Scientist: The starting design is a nanobody against an HTH araC/xylS-type domain-containing protein from Actinomycetes.

Target: MSIARHRQTRPDTAETSGAAELSASETAAEQAARLLTEAPERDWRLRDLAALVHLSVSQLGRVFAQRFGMPPMRYLAHVRARRLAELLVETDLPIGVAMSRVGWHSRGHAARQFTAIVGVSPSNYRRTAVDRTICSETNTRSSASPGSPATRPGAP

Nanobody: QVQLVESGGGLVQAGDSLRVSCAGSGFSFELMGLGWFRQAPGKEREFVASINIVGIAQYADSVRGRFTISRDNAESMMYLQMNSLKPEDTAVYYCAALDAQSLGNFRESDAAYWGQGTQVTVSS

How does it sit?

Colleague: All structures and effects here are computed, not measured. Numbering is sequential, without an antibody scheme. In CDR1, Leu31 rests against the target's helical Tyr75, His78 and Val79, and Glu30 against Arg82. In CDR2, Asn52 hydrogen-bonds to the backbone of target Val118, while Ile53, Val54 and Ile56 cover target Ile117, Val118 and Tyr125. CDR3 contributes Asp99, Gln101 and Leu103.

Scientist: What does the first step, Phe27Ala with Ser28Leu, do to the nanobody?

Colleague: It is predicted to bind more weakly. Originally, Phe27 grazes target Arg67, and Ser28 grazes target Phe68 and Tyr75. The variant cannot be placed reliably, so the cause is unclear. The start remains the parent sequence, the best design so far.

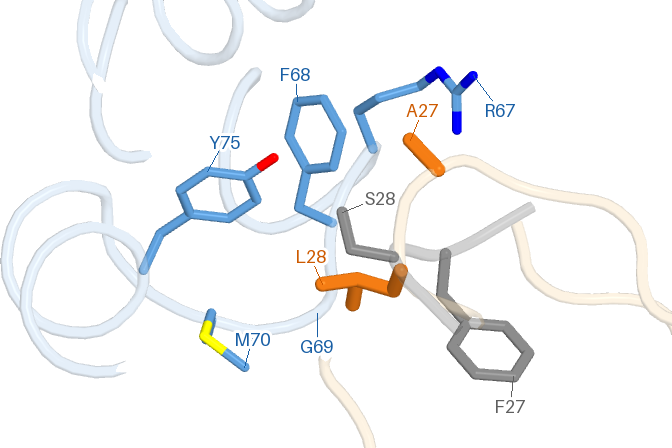
Phe27Ala and Ser28Leu, with old side chains gray, new ones orange, and target residues including Arg67, Phe68 and Tyr75 blue. Each close-up shows one of several predicted models, with close polar atoms joined by dashes; the text follows the consensus of the predictions, so the two can differ.

Scientist: And Asn105Glu in CDR3?

Colleague: That mutation is predicted to be neutral and is not kept. Neither side chain has a lasting contact with the target, so the added charge probably finds no partner.

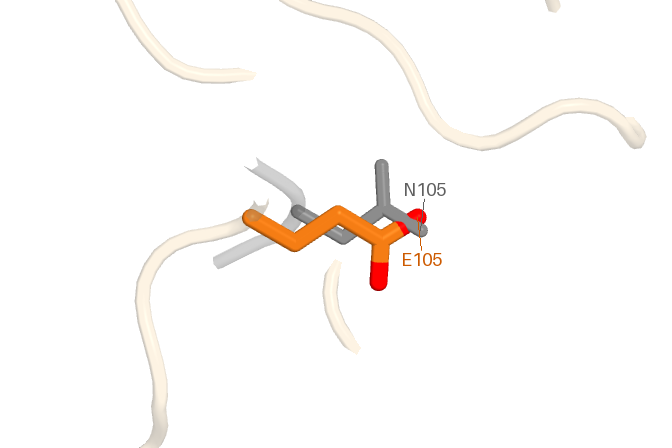
Asn105Glu, with no target residue near enough to draw.

Scientist: What about Asp99Gln with Leu103Pro, in the same loop?

Colleague: The predicted effect is positive, and both enter the parent sequence. Asp99 loses its salt bridge to target Arg74, Leu103 loses its contact with target Gly119, and neither replacement engages steadily. However, the nanobody shifts, and its Val54 now reaches target Ala85. Better seating may outweigh the losses, though neither mutation can be credited alone.

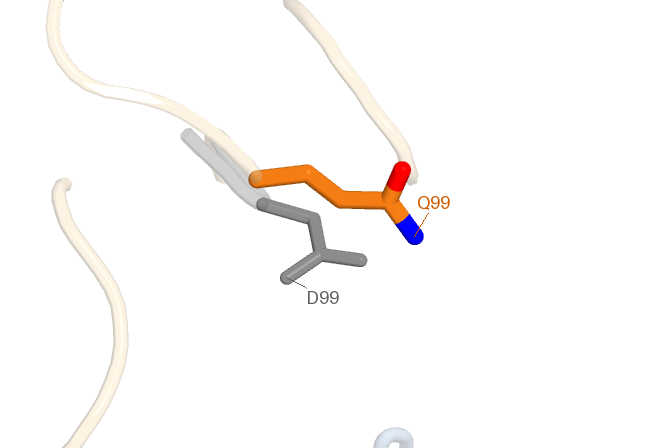
Asp99Gln, with the old binder overlaid on the new pose and no target residue in range.

Scientist: How do Phe27Leu, Ser28Thr and Leu31Ser fare in CDR1?

Colleague: They are computed to be strongly unfavorable, and no dependable pose emerges. Leu31 lies against target Tyr75 and His78, and small, polar serine would cover those rings poorly. The lighter contacts of binder positions 27 and 28 may suffer too.

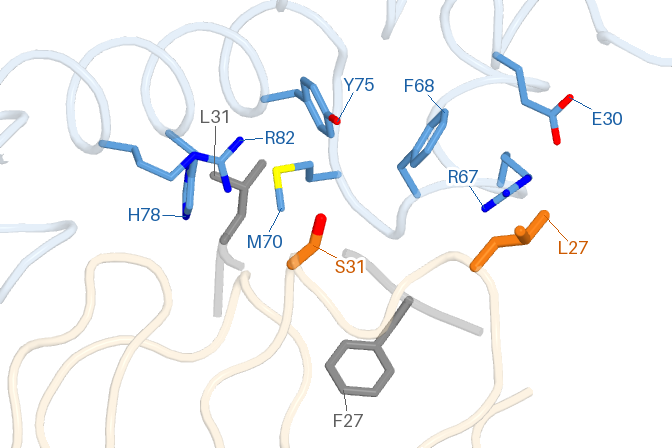
Leu31Ser and Phe27Leu near target Arg67, Phe68, Tyr75 and His78.

Scientist: What happens with Ile56Asp and Gln101Asn?

Colleague: The predicted effect is negative. The pose moves, and where Ile56 leans on target Tyr125, aspartate only brushes target Val118. Binder residue 101 stays marginal, now skimming target Arg74 and Ala116. Putting a charge beside a hydrophobic patch is the likelier cost.

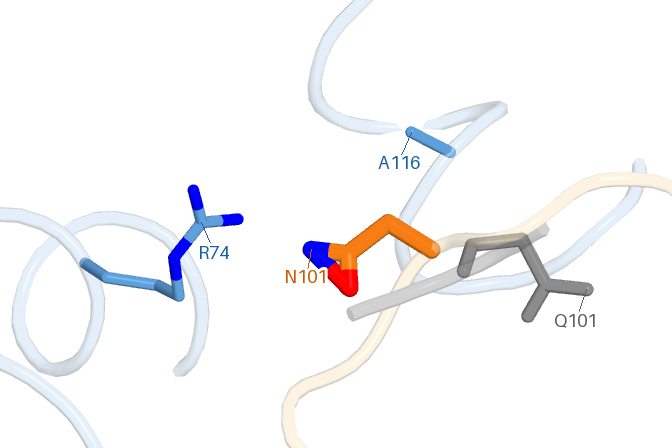
Gln101Asn near target Arg74 and Ala116, with the old binder overlaid on the new pose.

Scientist: And Val54Ile alone, in CDR2?

Colleague: It is predicted to bind far more weakly. Valine nestles among target Ala85, Val118 and Tyr125, whereas the isoleucine variant has no trustworthy placement. Both are hydrophobic and branched, which suggests there is no room for the extra carbon.

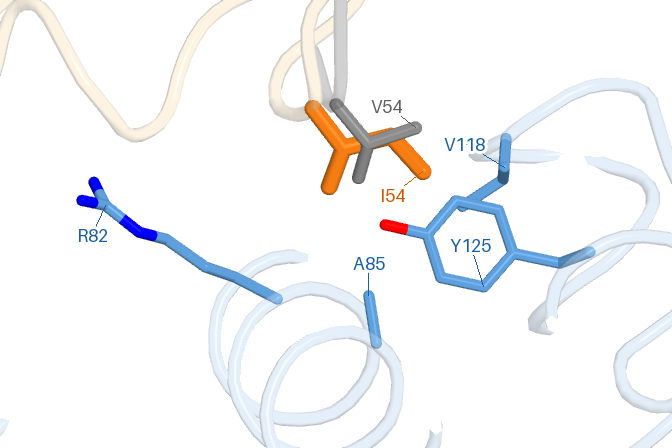
Val54Ile among target Arg82, Ala85, Val118 and Tyr125.

Scientist: What comes of Ser28Ala with Glu30Leu?

Colleague: This step is predicted to be highly deleterious, leaving the binding mode uncertain. Ser28 is only lightly engaged, but Glu30 lies against target Arg82. Leucine may remove a useful charge match there, although this pair cannot separate the two effects.

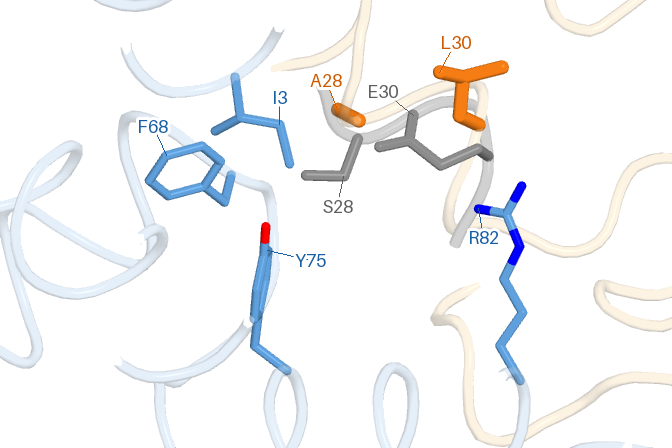
Ser28Ala and Glu30Leu overlaid on the earlier pose, near target Phe68, Tyr75 and Arg82.

Scientist: How about Leu31Met with Val54Tyr?

Colleague: The predicted effect is strongly negative, with no clear pose. Both original residues make hydrophobic contacts. If isoleucine crowds binder position 54, tyrosine should crowd it more, and methionine's share is unknown.

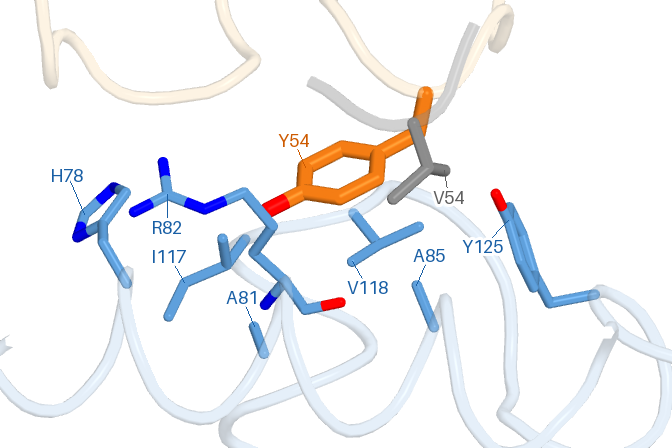
Val54Tyr near target His78, Ala85, Val118 and Tyr125.

Scientist: And Leu31Trp, Val54Tyr and Tyr113His together?

Colleague: They are computed to be very unfavorable, and the placement is again unresolved. Bulky rings replace two aliphatic side chains at the interface, plausibly overfilling it. Tyr113, in CDR3, only grazes target Gly69 beforehand.

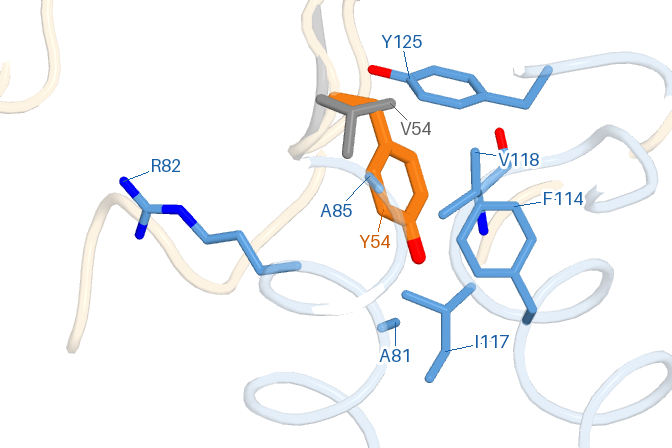
Val54Tyr overlaid on the earlier pose, near target Ala85, Phe114, Val118 and Tyr125.

Scientist: What do Phe27Ala and Leu31Gly give?

Colleague: The variant is predicted to bind much more weakly and has no reliable pose. Glycine leaves no side chain for target Tyr75 and His78 and may loosen CDR1, but losing the binder's Phe27 ring could also matter. The parent sequence still carries only Asp99Gln and Leu103Pro.

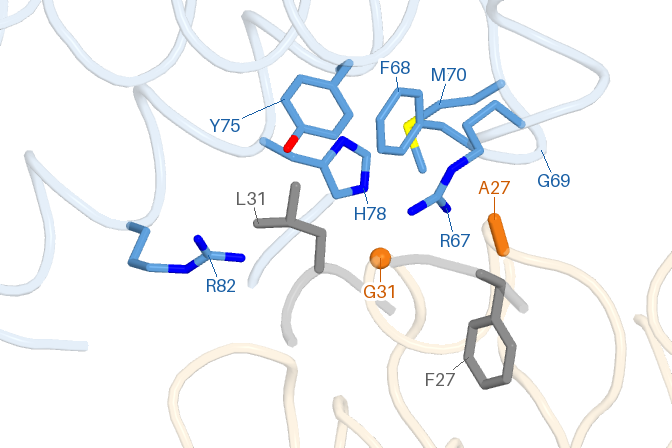
Phe27Ala and Leu31Gly near target Arg67, Phe68, Tyr75 and His78.

Scientist: What about Ser28Ala with Ile56Leu?

Colleague: The pair is predicted to be beneficial, and both are kept. In a shifted pose, Ala28 settles against target Phe68 and Tyr75, which serine only skims, and its backbone hydrogen-bonds to that of Phe68. A methyl group may suit those rings better than a hydroxyl. Leu56 retains the contact with target Tyr125 and could contribute too. This also points to Glu30Leu as the likelier problem in the earlier pair.

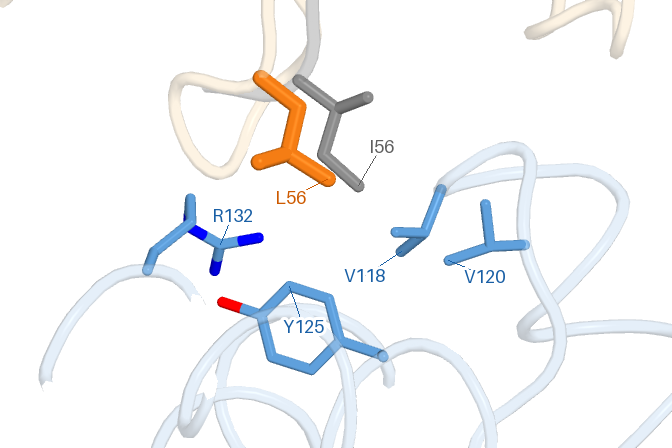
Ile56Leu beside target Val118, Val120, Tyr125 and Arg132.

Scientist: How do Ala57Thr in CDR2 and Asn105Glu and Glu108Pro in CDR3 fare?

Colleague: This variant is predicted to bind more tightly and becomes the parent sequence. None of these positions holds a target contact before or after, but binder Ile53 gains one with target His78. The effect is presumably indirect, perhaps through loop shape.

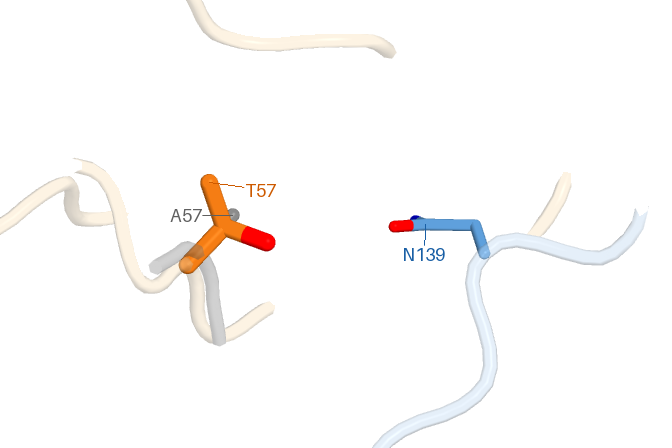
Ala57Thr with target Asn139.

Scientist: And Pro108Glu, which restores the original residue?

Colleague: That is computed to be unfavorable, so proline stays. Neither residue touches the target consistently, so contacts do not explain it. Proline restricts the backbone and may hold CDR3 in a useful conformation.

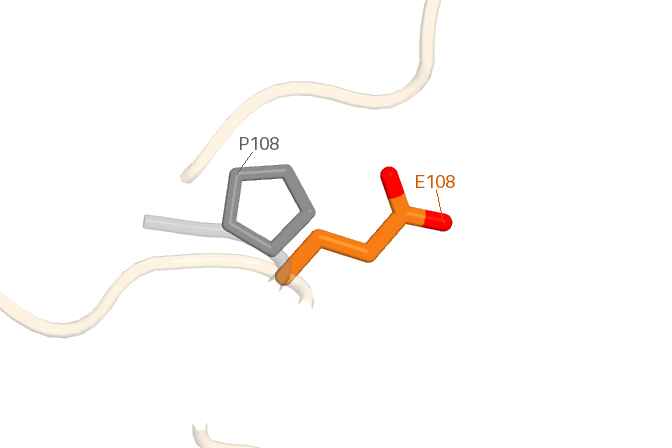
Pro108Glu, with no target residue close enough to show.

Scientist: What does Met32Phe do in CDR1?

Colleague: Its predicted effect is positive, and it joins the parent sequence. Methionine contacts target Met70, while phenylalanine, with a shift in pose, covers both Gly69 and Met70. A flat ring probably fits well over this target loop, where glycine leaves the backbone exposed.

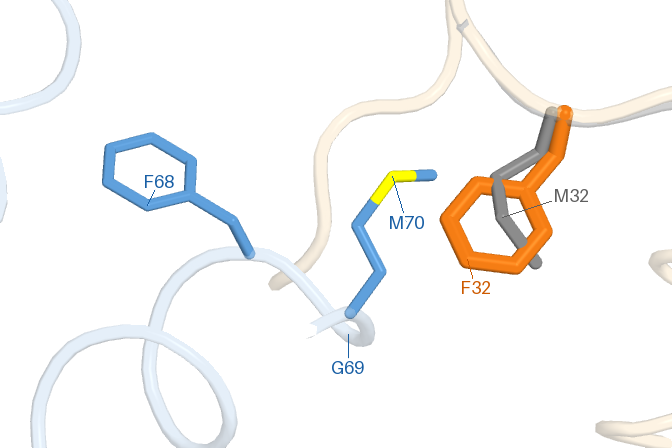
Met32Phe beside target Phe68, Gly69 and Met70.

Scientist: And Tyr113Arg?

Colleague: It is predicted to be neutral, so tyrosine is retained. By now Tyr113 hydrogen-bonds to the backbone of target Gly69. With arginine the pose moves and no stable contact replaces that bond, suggesting it is dispensable or compensated.

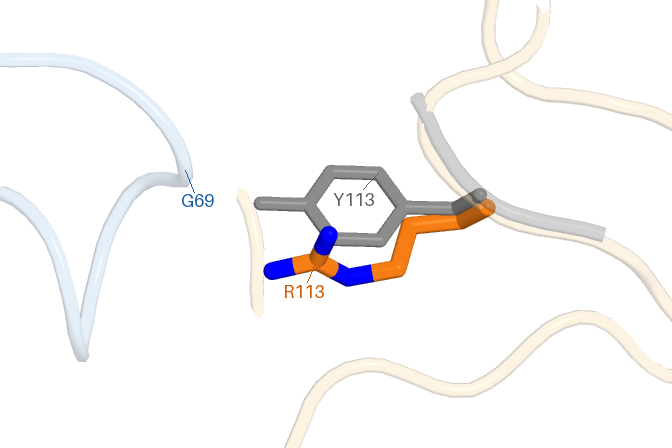
Tyr113Arg with target Gly69.

Scientist: Which design comes out best overall?

Colleague: The one carrying Ser28Ala, Met32Phe, Ile56Leu, Ala57Thr, Asp99Gln, Leu103Pro, Asn105Glu and Glu108Pro. It is predicted to bind far more tightly than the start, with a confidently modelled interface.

Its sequence: QVQLVESGGGLVQAGDSLRVSCAGSGFAFELFGLGWFRQAPGKEREFVASINIVGLTQYADSVRGRFTISRDNAESMMYLQMNSLKPEDTAVYYCAALQAQSPGEFRPSDAAYWGQGTQVTVSS

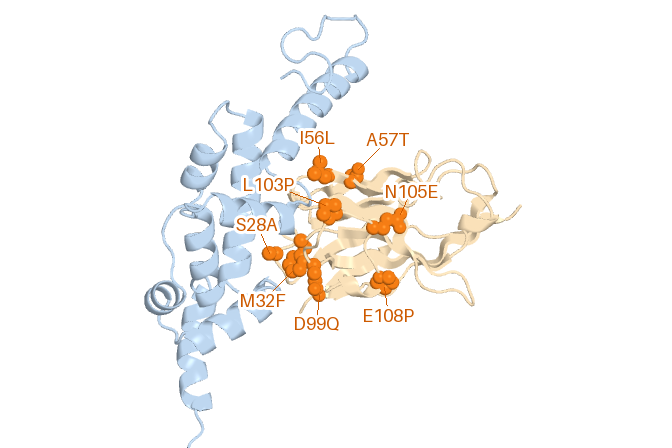
The final complex, with the target pale blue, the binder pale orange and side chains differing from the start as orange spheres.

Scientist: So what does this target want from a binder?

Colleague: The predictions favor closely fitted hydrophobic side chains. In CDR1, that means small Ala28 against target Phe68 and Tyr75, aliphatic Leu31 against Tyr75 and His78, and aromatic Phe32 over Gly69 and Met70. In CDR2, it means Ile53 against target His78 and Ile117, compact Val54 among Ala85, Val118 and Tyr125, and Leu56 on Tyr125. Binder Ala28, Asn52, Gln101 and Tyr113 add hydrogen bonds to the target backbone, and proline is favored over glutamate at binder position 108 despite making no steady contact.

The clearest thing to avoid is enlarging binder Val54. The predictions also disfavor aspartate at 56 and replacing Phe27, Glu30 or Leu31, although that evidence comes only from combined mutations.